Fitting a nanobody to a DUF3024 protein

The surface this nanobody covered was a patch of strands and loops on a DUF3024 domain-containing protein from Pseudomonadota. It offered a tryptophan, a leucine and an isoleucine among many acidic side chains. Every structure and outcome here came from computational prediction and assessment of the interface, not from measurement.

The target sequence was: MKWTNWILIQVDRLLPARRITIVEADTPPQKLPRRNLVLAREDNEDWAVAFRCPCGCGKRLELLLIEEANPNWSINISKEGKPTLHPSVWLKGGCKSHFWLRNGKIIWV

The starting nanobody was: QLQLVESGGGLVQAGGSMRLSCAASRNLTYFEVGWHRQAPGKQRELVAKIYRTNTDYADSVKGRFTISRDNTKNTVYLQMNSLKVEDTAVYYCAAKVYGQTTLYWGQGTQVTVSS

Folding the sequences together gives this model.
């Protein structure tokens, strides 16, 4: 882990938990918040969640929630709007980030 | 789980037209959908595929067949014009999440082109 990424990870621990906004669509919007997640939900189906990579690289992550995808994810949202993703996110290219999202907080592997 | 049901097949004279429908049990936005066909004694072959607005066709059907989709009806169509006896086959609808490998198949619909 580069020392610059370590600094960003420590700063992130001090920031508020990430929240999630639900949009009525089958795809998340192109423009994303800086830290929070956007869930695309339409016809009572969760399609995908999108957010910027928490490492600070700015990469848009779009994770499919549908069972037909492999990989796919499931999401749980607390009463306060704090998301939990299962399983972890592991990027095979780019920054190669590997993390859990639990109750709005990033837990690095 | 995604389920696909084909319809619209039947008997048609050479030179005629026919439209096949593939009704899906859910929205197909993240799916690449294709029509395949299997003639008697032949291997199953891809005829046409669509993902979002991008389409691709087998050389044998270019200019005669058109694949399209109606997301409001969760349905993909194959418009077949200028039909030839060689187009006689069972036509199958198949879908996969774009960029992935697991295919979900329909049951097939028979198309018979008579001379």
């Amino acid at each position: 882990m580069k020392w610059t990424n370590w600094i960003l990870i420590q700063v992130d621990r001090l920031l508020p938990a990430r929240r999630i906004t639900i949009v009525e669509a089958d795809t998340p919007p192109q423009k994303l918040p800086r830290r929070n997640l956007v869930l695309a939900r339409e016809d009572n189906e969760d399609w995908a969640v999108a957010f910027r990579c928490p490492c600070g690289c700015g990469k848009r992550l779009e994770l499919l929630l549908i069972e037909e995808a492999n990989p796919n994810w499931s999401i749980n949202i607390s009463k306060e709007g704090k998301p939990t993703l299962h399983p972890s996110v592991w990027l095979k290219g780019g920054c190669k980030s590997h993390f859990w999202l639990r109750n709005g907080k990033i837990i690095w592997v | 789980q995604l389920q696909l049901v084909e319809s619209g097949g039947g008997l048609v004279q050479a030179g005629g037209s026919m439209r096949l429908s593939c009704a899906a049990s859910r929205n197909l936005t993240y799916f690449e959908v294709g029509w395949h066909r299997q003639a008697p004694g032949k291997q199953r072959e891809l005829v046409a595929k669509i993902y979002r607005t991008n389409t691709d066709y087998a050389d044998s059907v270019k200019g005669r067949f058109t694949i399209s989709r109606d997301n409001t009806k969760n349905t993909v169509y194959l418009q077949m014009n200028s039909l030839k006896v060689e187009d006689t086959a069972v036509y199958y609808c198949a879908a996969k999440v774009y960029g992935q490998t697991t295919l979900y198949w329909g049951q097939g619909t028979q198309v018979t082109v008579s001379s």

Numbering ran sequentially along each chain, not by an antibody scheme. The binder's CDR1 lay across the target's Trp47 and its surroundings, while CDR3 and the N-terminus met the target loop from Glu67 to Asn70. Each design made one swap in the current lead, initially the starting nanobody.

The first design, Y104N, replaced a CDR3 tyrosine that rested against the target's Glu68. Due to this swap, the predicted interaction was undermined. Asparagine kept no steady contact with the target, probably being too short and polar to cover the glutamate's carbon stem.

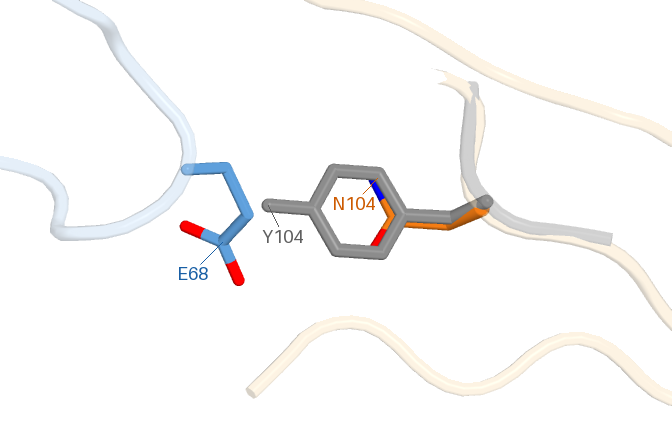
Y104N beside target Glu68, with the old side chain in gray, the new one in orange and the target in blue. Each close-up shows one of several predicted models, with close polar atoms joined by dashes; the discussion ignores those that don't recur across predictions.

Y104S exchanged the same ring over Glu68 for serine. The binder was now expected to bind the target far less readily. Serine made no lasting contact, and the binder's Leu2 also lost its packing and backbone hydrogen bond with Glu68, suggesting that the ring helped seat the N-terminus.

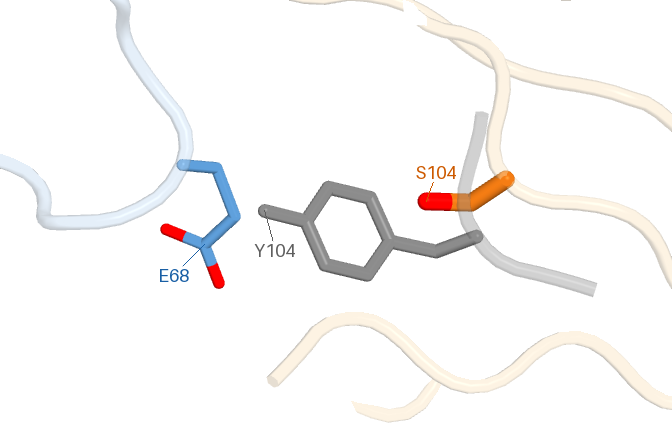
Y104S beside target Glu68.

Y30M changed a CDR1 tyrosine that touched the target's Thr27, Trp47, Ala48 and Leu64 and hydrogen-bonded to Glu62. The modelled interface was plausibly about as stable as before, and the current lead stayed. Methionine lay against target Trp47 and Ile66. The binder's Arg26 lost its packing and Thr29 its hydrogen bond, but Asn27 and Thr29 found new packing, and Arg52 formed a salt bridge with target Asp26. These gains may have offset the losses.

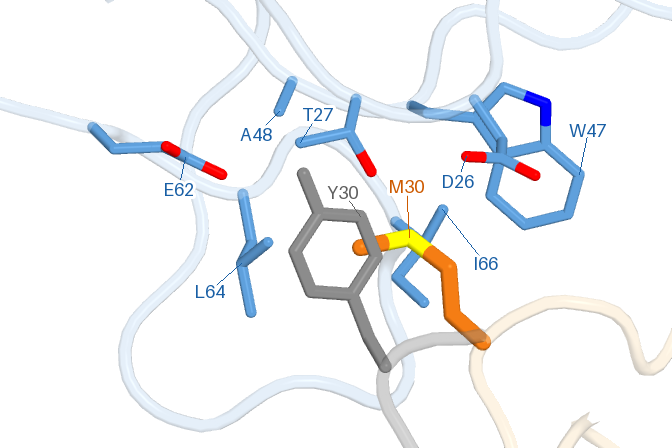
Y30M among target Thr27, Trp47, Ala48, Glu62, Leu64 and Ile66.

In CDR3, Q100T replaced a glutamine that leaned on the target's Ala69 and Asn70 and hydrogen-bonded to the Asn70 backbone. Compared with the current lead, this design showed a predicted loss of affinity. Threonine only grazed Asn70, its short, branched side chain apparently unable to keep the bond.

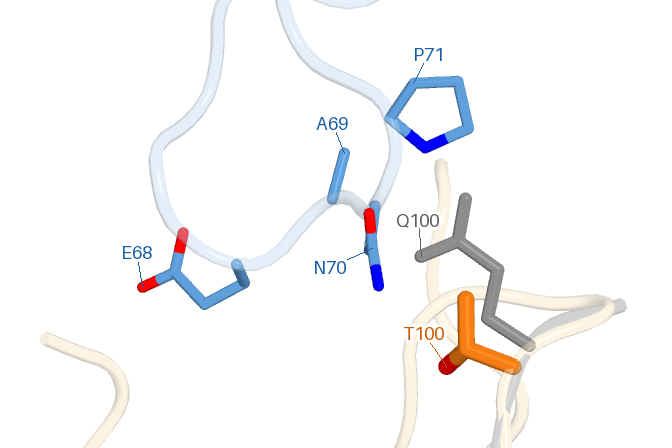
Q100T near target Ala69 and Asn70.

Y30N put asparagine in place of the binder's tyrosine by target Trp47 and Glu62. Applied to the current lead, it strongly disfavored predicted binding. The nanobody could not be placed reliably, so its contacts were unknown, but a small polar group would plausibly suit this largely hydrophobic spot poorly.

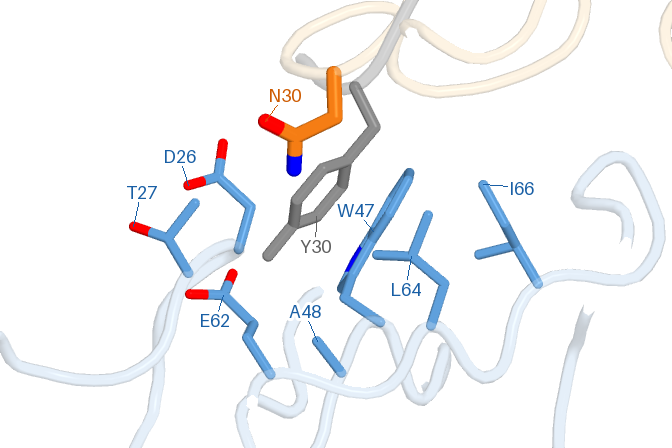
Y30N laid onto the earlier design's pose, near target Trp47, Glu62 and Leu64.

Next door, F31R replaced a phenylalanine that sat against the target's Ile66 and Glu68. With this swap, the computed interaction was badly undermined. No dependable binding arrangement emerged. Presumably the nearby acid could not repay the loss of a nonpolar partner for Ile66.

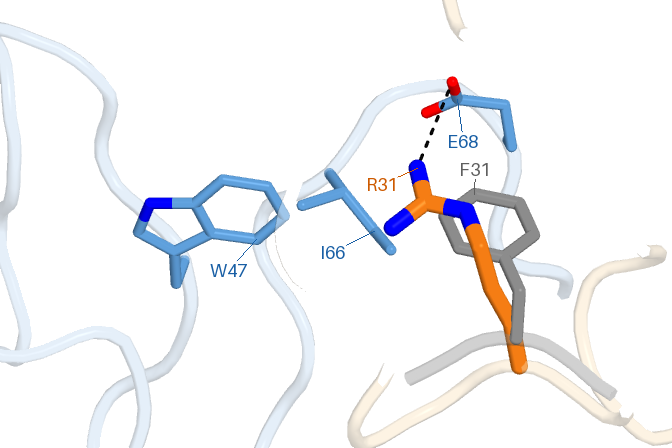
F31R near target Trp47, Ile66 and Glu68.

F31Y added a hydroxyl to that same ring beside Ile66 and Glu68. The binder was now predicted to bind much less readily. Its position on the target was again uncertain, so crowding or burial of the hydroxyl was only a guess at the cause.

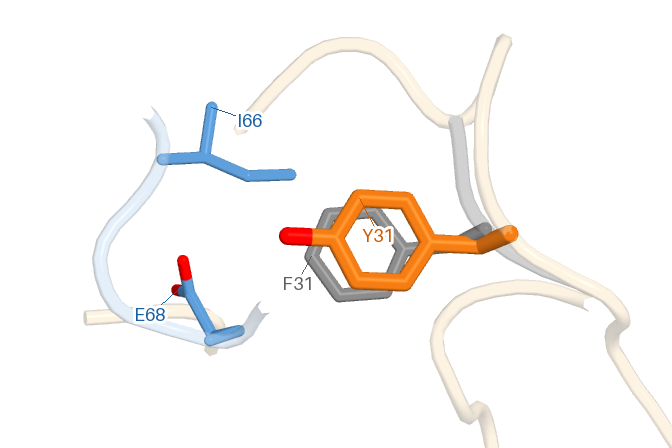
F31Y near target Ile66 and Glu68.

Y30F removed the hydroxyl from the binder's Tyr30, which hydrogen-bonded to target Glu62. The modelled interface afterward was plausibly less stable. The ring touched target Asp26, Trp47 and Ile66, without the Glu62 bond. Its neighbors rearranged much as they had with methionine, so the contacts did not explain why phenylalanine fared worse; perhaps a flexible chain adapted more easily.

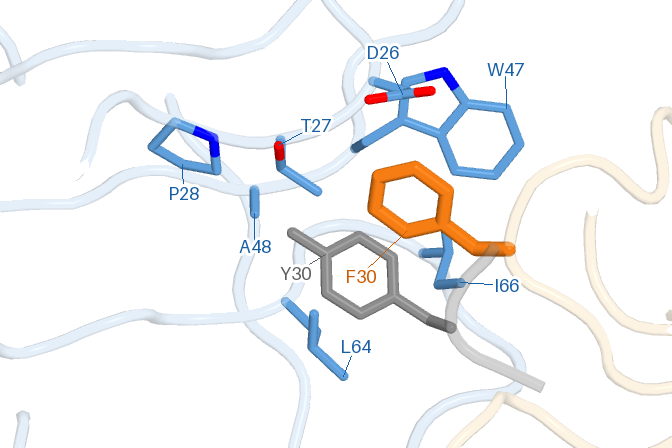
Y30F among target Asp26, Trp47, Leu64 and Ile66.

R26K changed a CDR1 arginine that formed salt bridges with the target's Glu45 and Glu68 and lay along Trp47 and Glu68. Against the current lead, this design showed a gain in predicted affinity, and it became the new lead. Lysine kept both bridges and the Trp47 contact, while the binder's Asn27 gained contact with target Asp26. The smaller charged tip may have let the loop settle better.

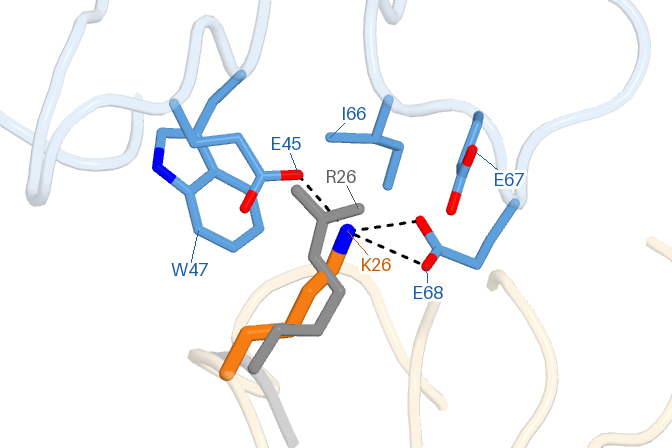
R26K among target Glu45, Trp47 and Glu68.

With Lys26 in place, Y104S again removed the CDR3 ring from target Glu68. The swap disfavored binding in the prediction, though less severely than before. Serine once more found no steady partner, consistent with a need for bulk here.

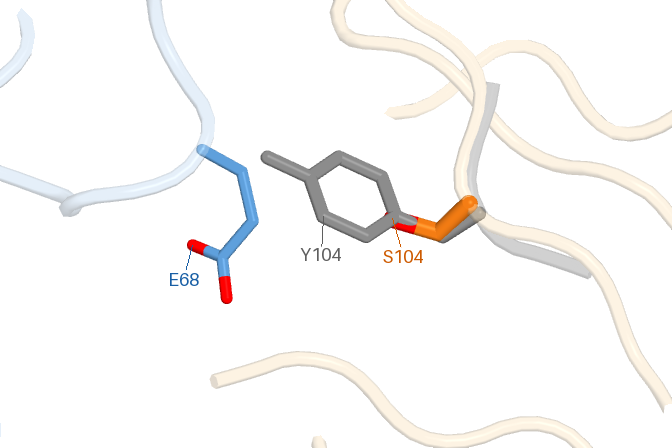
Y104S beside target Glu68.

Y104I traded that tyrosine on Glu68 for isoleucine. The predicted interaction was essentially undisturbed, and the current lead kept its tyrosine. Isoleucine still pressed against Glu68, as asparagine and serine had not, suggesting that nonpolar bulk mattered more than aromaticity.

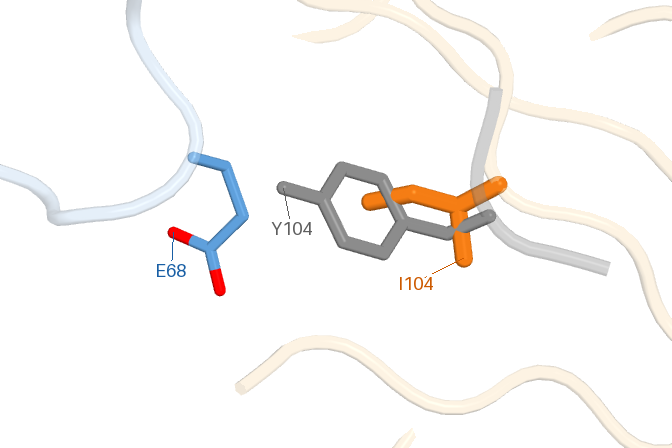
Y104I beside target Glu68.

Q100D put an acid in place of the binder's glutamine at target Ala69 and Asn70. The binder was expected to bind about as before, and the swap was not kept. Aspartate gave up Ala69 but still touched Asn70 and hydrogen-bonded to its backbone. That bond, which threonine had lost, seemed to be what counted.

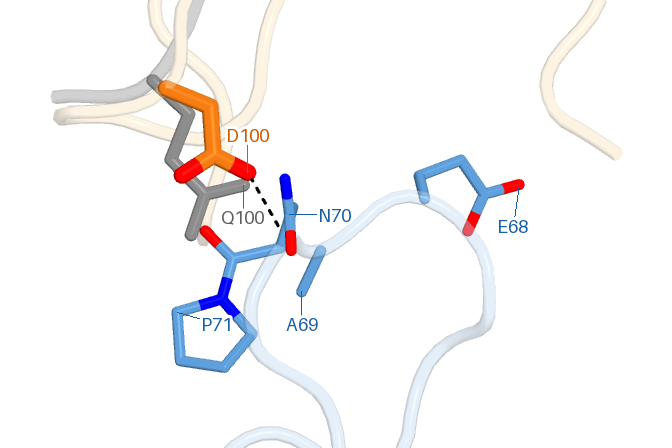
Q100D near target Ala69 and Asn70.

In CDR1, T29K replaced a threonine that nestled against the target's Asp26 and hydrogen-bonded to it. The computed interface was plausibly far less stable. Lysine did form a salt bridge with Asp26, and the binder's Tyr30 gained a bond to that residue's backbone. However, the binder's Asn27 lost its hydrogen bond and packing with Asp26, and Tyr30 left target Ala48. The long side chain probably disturbed its neighbors more than the new charge pair was worth.

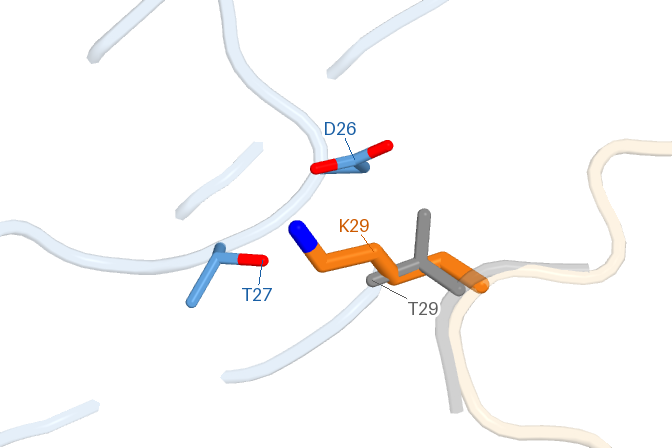
T29K near target Asp26 and Thr27.

K26N replaced the binder's lysine, which bridged target Glu45 and Glu68 and touched Trp47. Relative to the current lead, this design showed a large loss of predicted affinity. Asparagine kept only the Trp47 contact, pointing to the missing salt bridges as the likely cause.

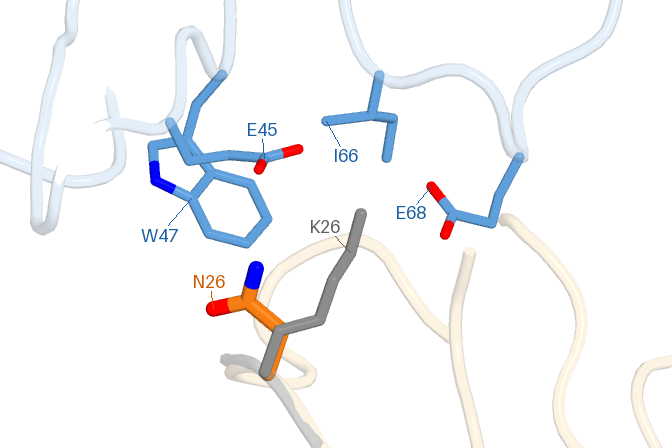
K26N among target Glu45, Trp47 and Glu68.

Y30V put valine where the binder's tyrosine spanned target Thr27, Trp47, Ala48, Glu62 and Leu64. Applied to the current lead, it strongly disfavored modelled binding. Valine reached only Trp47. Being hydrophobic was apparently not enough without the reach of tyrosine or methionine.

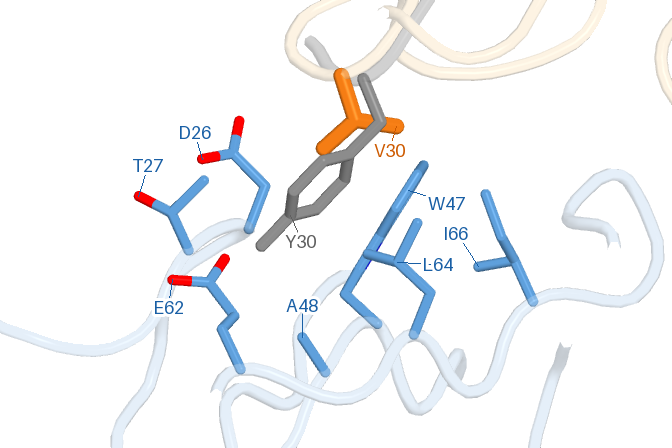
Y30V among target Thr27, Trp47, Ala48, Glu62 and Leu64.

Q100N shortened the CDR3 glutamine at target Ala69 and Asn70 by one carbon. Due to this swap, the predicted interaction was reinforced, and the design became the current lead. Asparagine let go of Ala69 but kept the packing and backbone bond at Asn70. Aspartate had done the same, so contacts alone did not explain the gain. A short, neutral amide may have held the bond with less flexibility than glutamine and without adding negative charge near an acidic surface.

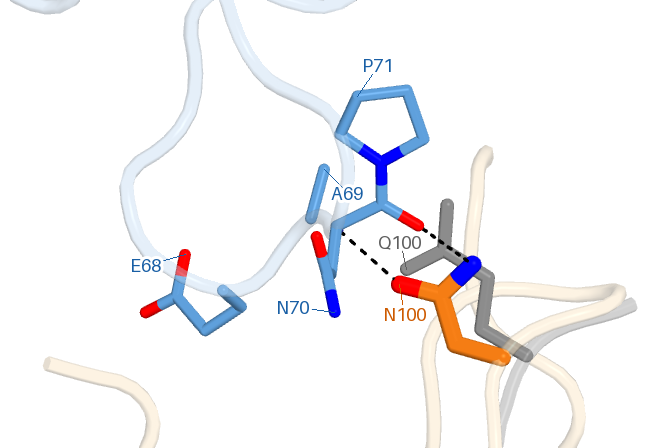
Q100N near target Ala69 and Asn70.

K26R returned arginine to the binder in place of the lysine between target Glu45, Trp47 and Glu68. The binder was now predicted to bind less readily. Arginine made both salt bridges and touched Trp47, but leaned on Glu68 where lysine had leaned on Glu45. That shift offered no clear explanation, though the result agreed with the earlier preference for lysine.

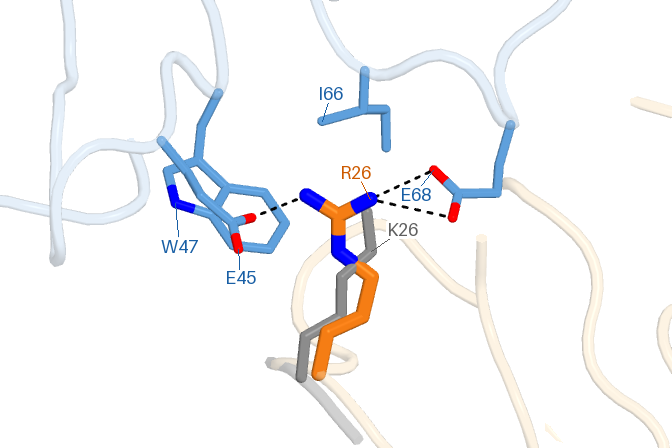
K26R among target Glu45, Trp47 and Glu68.

N27H replaced a CDR1 asparagine that touched the target's Asp26 and Trp47 and hydrogen-bonded to Asp26. The modelled interface was plausibly more stable, and this design took over as the current lead. Histidine retained those contacts, added a hydrogen bond to target Asp43 and rested against Glu42. Its ring, with a nitrogen on either side, probably suited the gap between the aspartates.

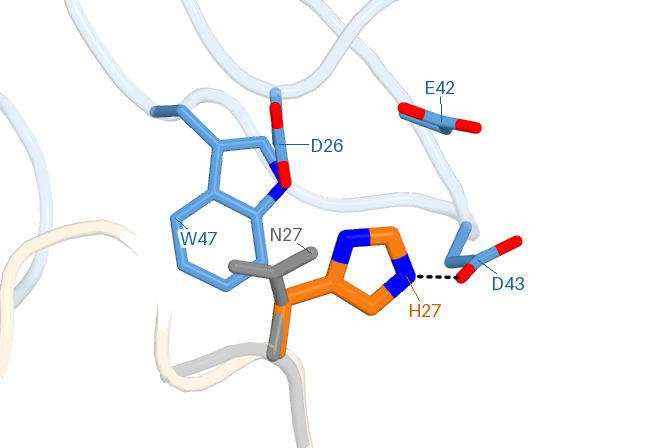
N27H among target Asp26, Glu42, Asp43 and Trp47.

K26E reversed the charge of the binder's lysine, which paired with target Glu45 and Glu68. Compared with the current lead, this design showed a loss of computed affinity. The new glutamate sat close to both acids, presumably turning attraction into repulsion.

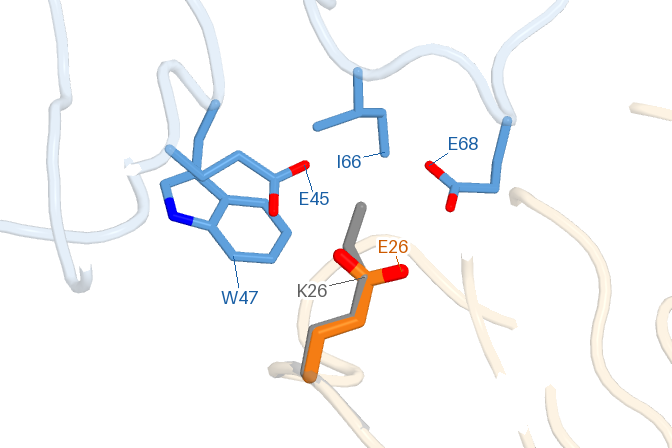
K26E among target Glu45, Trp47 and Glu68.

The best design overall carried R26K/N27H/Q100N. It was predicted to bind far better than the starting nanobody, with a confidently modelled interface.

Its sequence was: QLQLVESGGGLVQAGGSMRLSCAASKHLTYFEVGWHRQAPGKQRELVAKIYRTNTDYADSVKGRFTISRDNTKNTVYLQMNSLKVEDTAVYYCAAKVYGNTTLYWGQGTQVTVSS

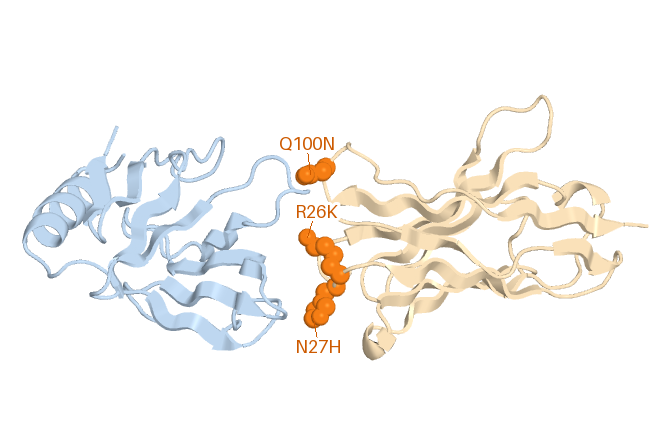
The final complex, with the target in pale blue, the binder in pale orange and the side chains of R26K/N27H/Q100N as orange spheres.

So what did this target want from a binder? In CDR1, the predictions favored a positive charge at position 26, preferably lysine, between target Glu45 and Glu68, and histidine at 27 to link target Asp26 and Asp43. They favored keeping the small Thr29 against Asp26, a far-reaching side chain at 30 over Trp47, either tyrosine or methionine, and phenylalanine at 31 against Ile66. In CDR3, they favored a short, neutral amide at 100 to hold the target's Asn70 backbone, and tyrosine or isoleucine at 104 to cover Glu68. The binder's Gln1, Leu2 and Val97 also held that target loop but were never varied.

The predictions argued against neutral or acidic replacements at 26, lysine at 29, small side chains at 30 or 104, phenylalanine at 30, added polarity at 31, and losing the backbone bond at 100. Even on this acidic surface, they favored positive charge only where it appeared to fit the surrounding packing.